# Binder design against the Mss4-like protein of Rhabditida

Target, Mss4-like protein: MFFSIAGKTINDACSNGCEKTPKEGLLNSNRKNQKQIVCKRCRSLIFPNNVVGYIENVPFDLKKMSVGGAEKLPTEKVTWWWHTESDLDFDTVGWQTVDAKKVLMCGDCEFGPFGWRTADCKKFYVAVERVEHI

Starting binder: NSEAERLLIIERLFKKAAHRLAWYVKHNDEEALEAAKRIFRLAVKYVKSPEELEKLKERLKEVRGIPKSVAENFLKEFSQ

Predicted complex (target, then binder):
């Protein structure tokens, strides 16, 4: 049953330190974002409510956030994401190419990276902790 | 669907296309240009009159971050 995997299983038995998923209160009954998702810097809308799903256990290294994607910032591993298969789901978005993958940033103020996409434009991932939910 | 829903769809598609085109202007990113074209073409499918289309075109020419000449060149493929 997929129910035990989605957003709930990671934090269930684990107390401190092994669970830090932010999904409580973030998903609606359709397993989509309950709240609007906006840029942390300029508050431009990235996704309206009820648009994107949630996925875990997909590791990807993203540079720490800055304006314009500074090349020299250290990376950190992110493993849980808002996920969609359509670029049409984004209101604001921009990207830069990194080694056949593209990192995502705010299309209005260029604050990011807040996510990544596959080179074929079929899968898009937005880090839950790099955006704001309102 | 209702007229209000149609207008909302056009508005959201227009804003997305404008964002992609502005990104192309700033970064010379050809993928963003092609996304803008695809999205604007989709918005045009919801337009119901030549007058409505012309208003949308004029609006694109006024978007901050998109030079008028770039918008005019972009709009050439969307002739009535």
């Amino acid at each position: 049953m997929f129910f035990s995997i989605a957003g709930k299983t990671i934090n269930d038995a684990c107390s401190n330190g092994c669970e830090k998923t932010p999904k409580e209160g973030l998903l609606n009954s359709n397993r989509k974002n309950q709240k609007q998702i906006v840029c942390k810097r300029c508050r431009s809308l990235i996704f309206p409510n009820n648009v994107v799903g949630y996925i875990e256990n997909v590791p990807f290294d993203l540079k720490k956030m800055s304006v314009g994607g500074a090349e020299k910032l250290p990376t950190e591993k992110v493993t849980w994401w808002w996920h969609t298969e359509s670029d049409l789901d984004f209101d604001t978005v921009g990207w830069q190419t990194v080694d056949a993958k593209k990192v995502l940033m705010c299309g209005d103020c260029e604050f990011g990276p807040f996510g990544w996409r596959t080179a074929d434009c079929k899968k898009f991932y937005v880090a839950v902790e790099r955006v704001e939910h309102i | 669907n209702s007229e209000a829903e149609r207008l909302l769809i056009i508005e959201r598609l227009f804003k997305k296309a404008a964002h992609r085109l502005a990104w192309y202007v700033k970064h010379n990113d050809e993928e963003a240009l092609e996304a803008a074209k695809r999205i604007f073409r989709l918005a045009v499918k919801y337009v119901k009159s030549p007058e409505e289309l012309e208003k949308l075109k004029e609006r694109l020419k006024e978007v901050r971050g998109i030079p008028k000449s770039v918008a005019e060149n972009f709009l050439k493929e969307f002739s009535q």

All structures here are models, so every effect on binding is predicted rather than measured.

1. Trp23, in the binder's first helix, rests against target Gly94, Trp95, Met105, Gly107 and Glu110. How does predicted binding shift, if at all, with Trp23Phe? It shifts sharply downward, so the starting design remains the incumbent, the best so far. Phenylalanine keeps the first three contacts but loses Gly107 and Glu110. Although binder His19 picks up target Thr92, the smaller ring probably leaves too much surface uncovered.

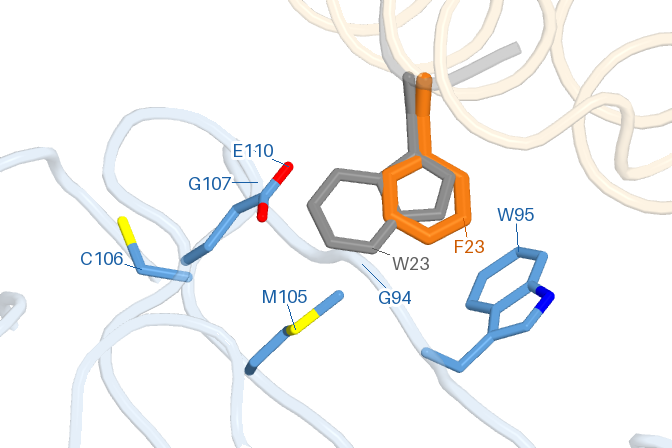
Trp23Phe, with the old side chain in gray, the new in orange, and target residues including Trp95, Met105 and Glu110 in blue. Each close-up shows one of several predicted models, with close polar atoms joined by dashes; the text counts only contacts that most of the models share.

2. Lys26, in the binder's first helix, lies against target Glu110 and forms a salt bridge with it. Does Lys26Trp improve predicted affinity? No, affinity drops. Tryptophan finds no lasting target contact, and losing the charge pair is the likely cost.

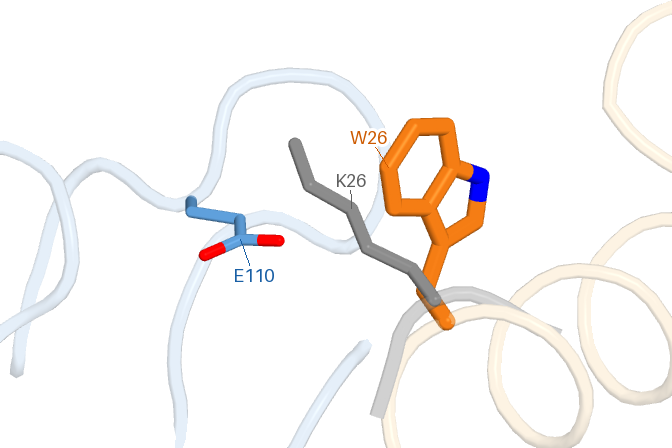
Lys26Trp beside target Glu110.

3. Binder Trp23 spans the target patch from Trp95 to Glu110. Would you expect Trp23Ile to loosen the binder's hold? Yes, the modeled hold loosens greatly. This variant cannot be placed reliably on the target, so its contacts are unknown, but a short, branched side chain seems a poor substitute for a broad ring.

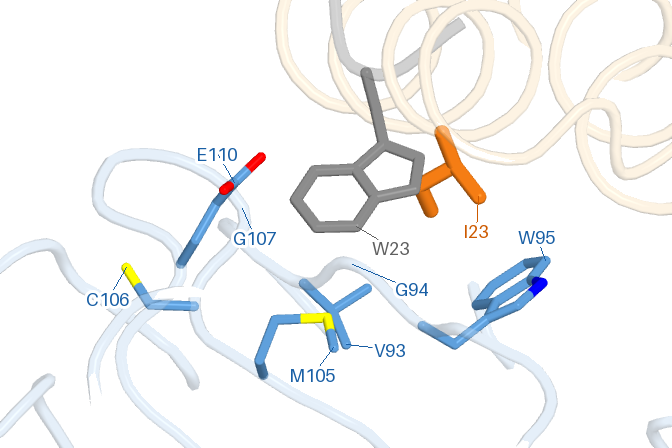
Trp23Ile with target Gly94, Trp95, Met105 and Glu110.

4. Lys16, in the binder's first helix, hydrogen-bonds to the target's Leu88 backbone, touches its Phe90 and Asp91, and forms a salt bridge with Asp91. Compared with the incumbent, does Lys16Trp have improved binding? No, predicted binding declines steeply. No trustworthy bound arrangement emerges, perhaps because the bulky ring does not fit so near the target backbone.

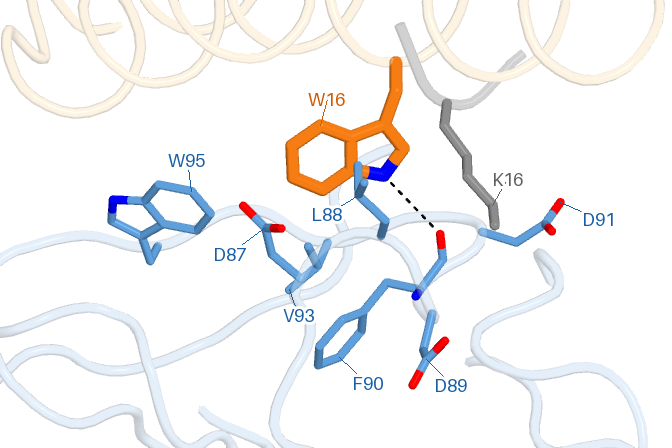
Lys16Trp with target Leu88, Phe90 and Asp91.

5. His27, late in the binder's first helix, hydrogen-bonds to target Glu110. Does His27Asp gain or lose affinity? It loses a great deal of predicted affinity. Aspartate only grazes target Trp95 and Gln96. The hydrogen bond is gone, and the new negative charge may repel Glu110.

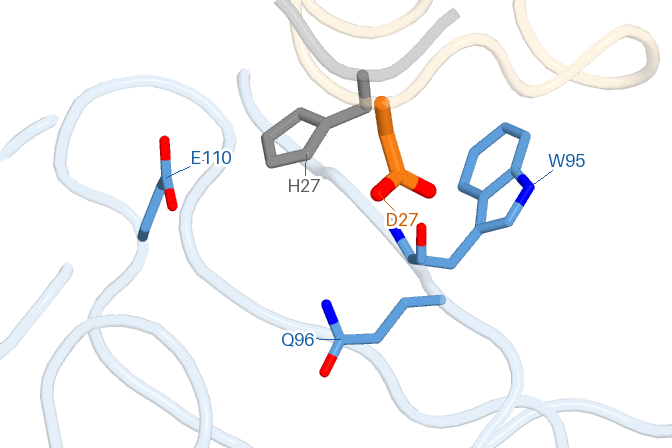
His27Asp near target Trp95, Gln96 and Glu110.

6. Binder Lys16 engages the target stretch from Leu88 to Asp91. Which way, if either, does binding shift with Lys16Tyr? Computed binding shifts far downward. As with tryptophan, the binder's placement is uncertain, again suggesting that large aromatic groups suit this position poorly.

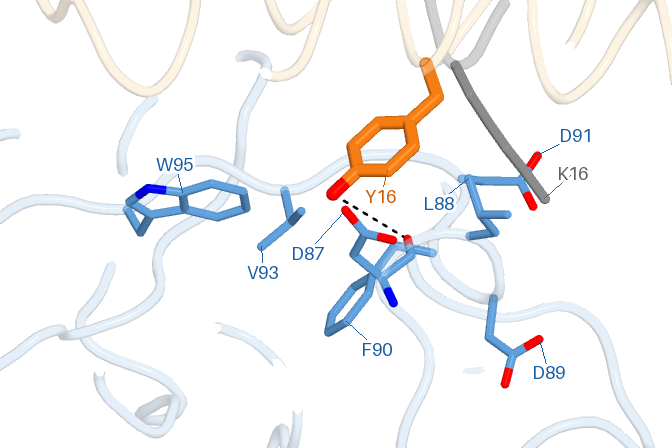
Lys16Tyr with target Leu88, Phe90 and Asp91.

7. Arg20, in the binder's first helix, hydrogen-bonds to the target backbone at Asp87, Phe90 and Asp91 and leans on target Val93. Does Arg20Ile improve affinity? No, predicted affinity is about steady, and the swap is not kept. Isoleucine merely brushes target Trp95. Binder Lys16 trades packing against target Asp91 for a bond to the target's Phe90 backbone, and binder Ala32 meets Trp95, adjustments that may offset the lost bonds.

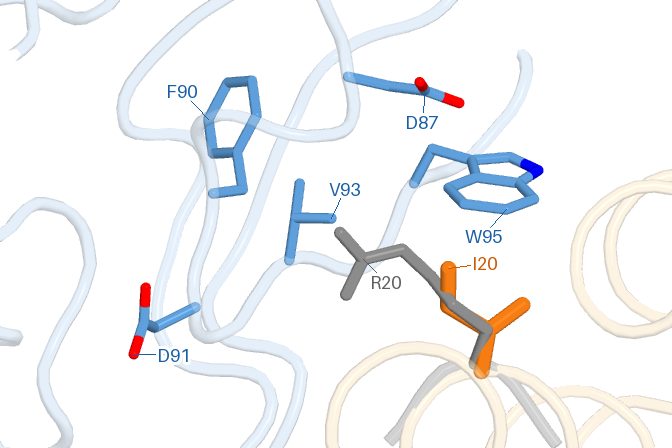
Arg20Ile with target Asp87, Phe90, Asp91, Val93 and Trp95.

8. Binder Arg20 supplies those same hydrogen bonds to the target backbone. Would you expect Arg20Leu to loosen the hold? Yes, the predicted hold loosens. Leucine settles against target Trp95, while binder Lys16 and Ala32 adjust just as they do with isoleucine. The contacts do not explain why leucine fares worse.

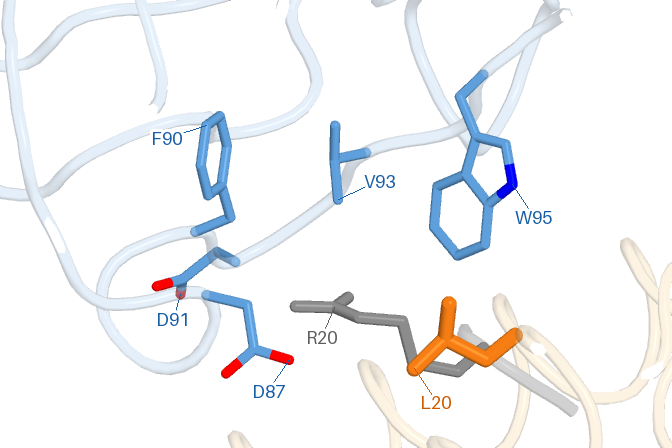
Arg20Leu with target Asp87, Phe90, Asp91, Val93 and Trp95.

9. Binder Lys16 pairs with target Asp91 and bonds to the target's Leu88 backbone. Does Lys16Asn bind better than the incumbent? No, modeled binding declines severely. Asparagine bonds to the target backbone at Asp87 and Phe90, while binder Arg20 loses its original backbone bonds and takes up one to target Val93. That disruption may outweigh new contacts from binder Arg12 to target Asp89 and binder His19 to target Thr92.

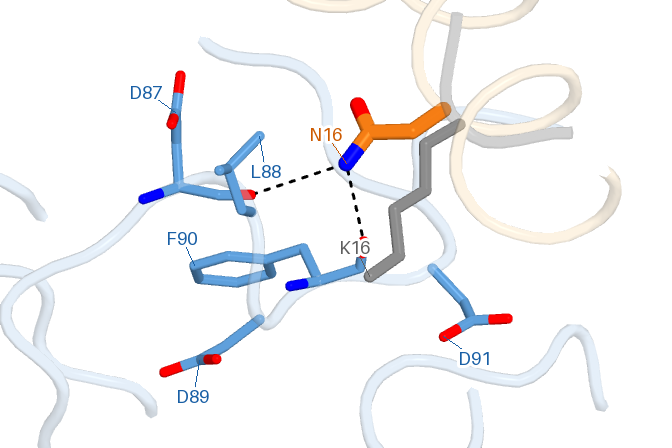
Lys16Asn beside target Asp87 through Asp91.

10. Glu31, in the binder's second helix, forms salt bridges with target Lys102 and Arg117. Does Glu31Asn gain or lose affinity? It loses predicted affinity. Neutral asparagine still touches Arg117 but makes neither bridge. Binder Asp29 now pairs with that arginine and binder Ala32 contacts target Trp95, apparently without making up the loss.

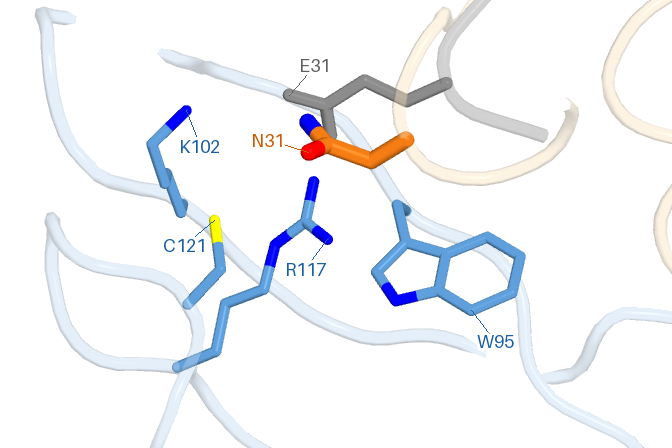
Glu31Asn with target Trp95, Lys102 and Arg117.

11. Arg38, in the binder's second helix, forms a salt bridge with target Asp87. How does binding shift, if at all, with Arg38Lys? Predicted binding hardly shifts, and the incumbent stays. Lysine keeps the bridge and touches target Leu88, while binder Ala32 meets target Trp95. Either positive side chain seems to serve.

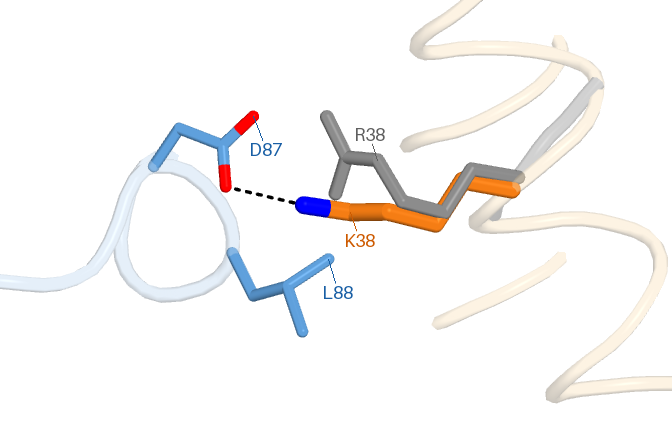
Arg38Lys beside target Asp87 and Leu88.

12. Binder Lys16 makes polar contacts with target Leu88 and Asp91. Does Lys16Ile improve affinity? No, computed affinity is roughly steady, and lysine stays. Isoleucine nestles against Leu88. Binder Arg12 gains bonds to the target backbone at Leu88 and Asp89, and binder Glu31 reaches target Trp95, though binder Arg20 lets go of target Asp91 and Val93. Compact hydrophobic packing, with help from neighbors, can apparently replace this salt bridge.

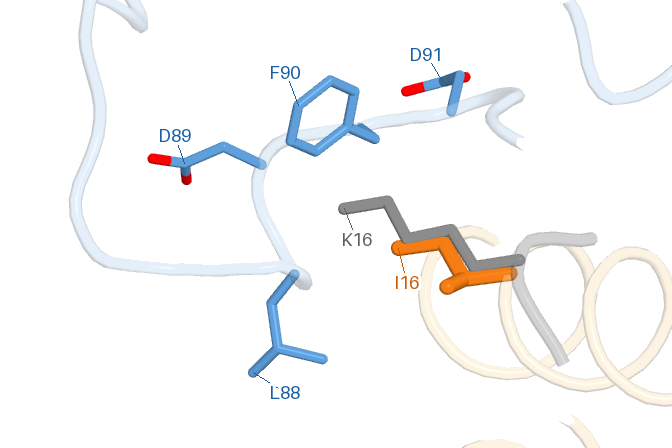
Lys16Ile beside target Leu88 through Asp91.

13. Leu13, in the binder's first helix, only skims target Leu88. Would you expect Leu13Phe to loosen the hold? No, the modeled hold is essentially unchanged, and the swap is set aside. Binder His19 gains contact with target Thr92, but phenylalanine has no consistent partner, suggesting a peripheral position.

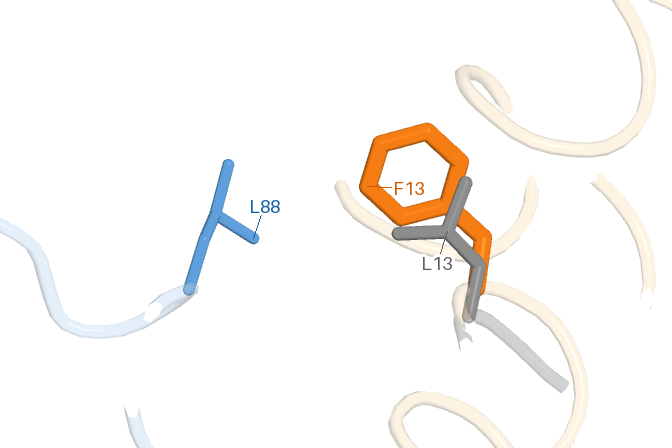
Leu13Phe with target Leu88.

14. Ala32, in the binder's second helix, scarcely reaches target Trp95. Compared with the incumbent, does Ala32Ile have improved binding? Yes, predicted binding improves greatly, and this variant becomes the incumbent. Isoleucine packs against Trp95 with no contacts lost elsewhere. The larger hydrophobic side chain probably fills a gap beside the ring and shields it from water.

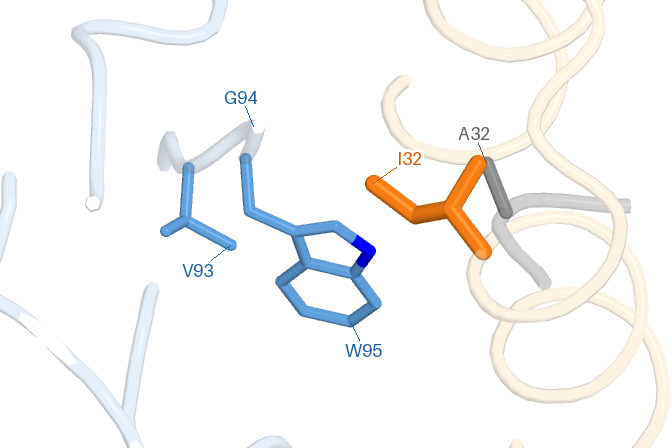
Ala32Ile beside target Val93, Gly94 and Trp95.

15. In the new incumbent, binder Trp23 still covers target Gly94, Trp95, Met105, Gly107 and Glu110. Does Trp23Met gain or lose affinity? It loses predicted affinity heavily. Methionine keeps all these partners except Trp95, and binder Arg20 parts from target Val93. A flexible chain probably cannot reproduce the broad, flat fit of the indole ring.

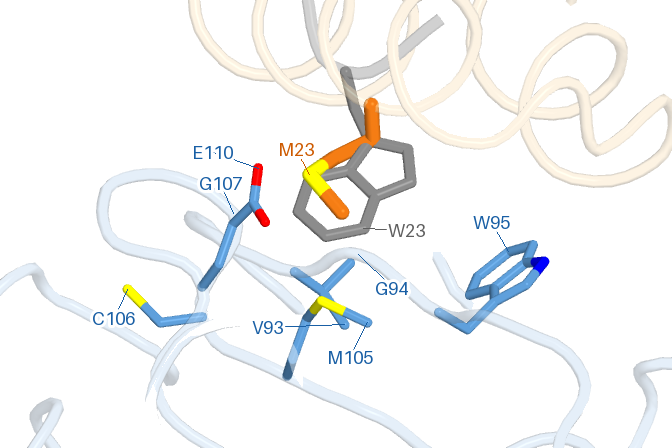
Trp23Met with target Gly94, Trp95, Met105, Gly107 and Glu110.

16. Binder Leu13 makes only glancing contact with target Leu88. Does binding shift with Leu13Arg? Computed binding does not shift appreciably, and the incumbent stands. Like phenylalanine, arginine finds no stable target contact, so this position seems to contribute little.

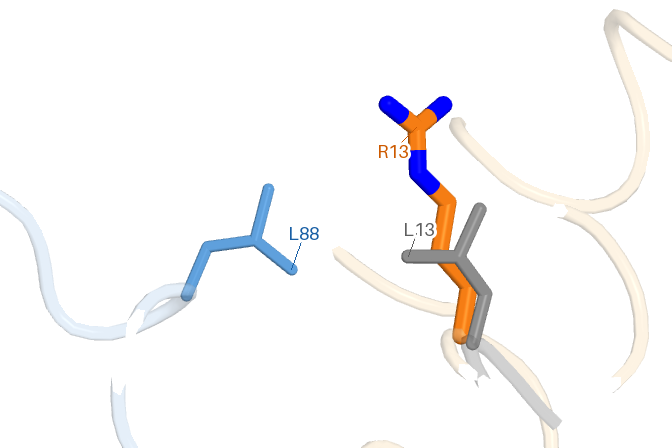
Leu13Arg with target Leu88.

17. Binder Arg20 bonds to the target backbone at Asp87, Phe90 and Asp91 and touches target Val93. Does Arg20Phe improve affinity? No, predicted affinity drops sharply. The ring lies against Asp87 and Val93 but cannot make those bonds, and binder Lys16 rearranges its contacts along the same stretch. Since isoleucine is tolerated in the starting design, an awkward shape may matter alongside the missing bonds.

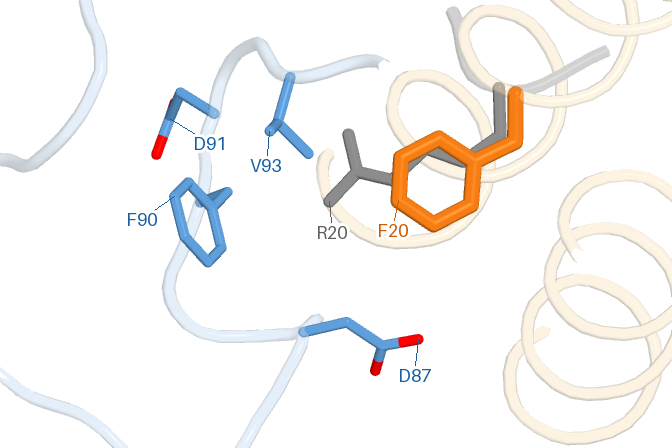
Arg20Phe with target Asp87, Phe90, Asp91 and Val93.

18. His19, in the binder's first helix, hydrogen-bonds to target Asp108 in the starting design but only brushes target Asp91, Thr92 and Asp108 in the incumbent. Would you expect His19Val to loosen the hold? No, the predicted hold tightens, and the swap is kept. Valine sits against target Gly107 and Asp108, and binder Ile32 gains target Gly94, although binder Arg20 loses target Val93. Compact packing here may be worth more than a loose polar contact.

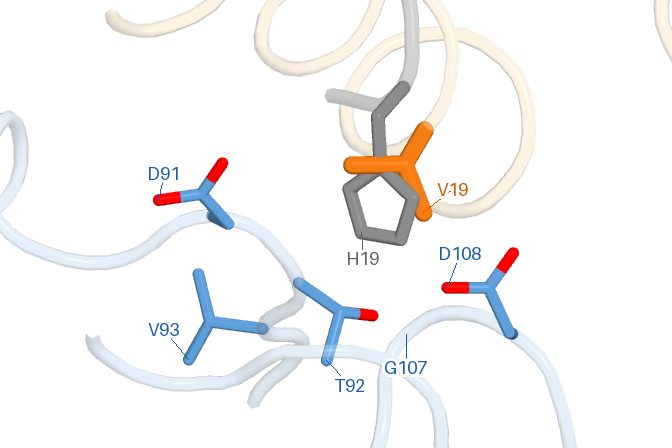
His19Val with target Asp91, Thr92, Gly107 and Asp108.

The best design overall carries Ala32Ile + His19Val and is predicted to bind far better than the start: NSEAERLLIIERLFKKAAVRLAWYVKHNDEEILEAAKRIFRLAVKYVKSPEELEKLKERLKEVRGIPKSVAENFLKEFSQ

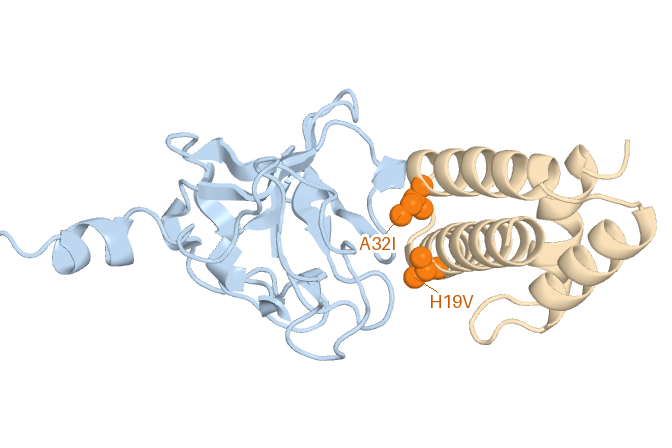
The final complex, with the target in pale blue, the binder in pale orange, and the Ala32Ile + His19Val side chains as orange spheres.

The predictions favor a hydrophobic center over target Gly94, Trp95, Met105 and Gly107. On the binder, that means tryptophan at position 23, a substantial aliphatic side chain such as isoleucine at 32, and a compact one such as valine at 19.

Around that center they favor complementary polar groups: binder Lys26 and His27 facing target Glu110, binder Glu31 facing target Lys102 and Arg117, and either arginine or lysine at binder position 38 facing target Asp87. Binder Lys16 and Arg20 suit the target backbone between Asp87 and Asp91, though isoleucine is tolerated at either position singly. Binder position 13 appears indifferent to the swaps tried.

The models disfavor shrinking binder Trp23, placing aromatic rings at binder positions 16 or 20, using asparagine at 16 or leucine at 20, removing the charges at 26 or 31, and putting aspartate at 27 near target Glu110.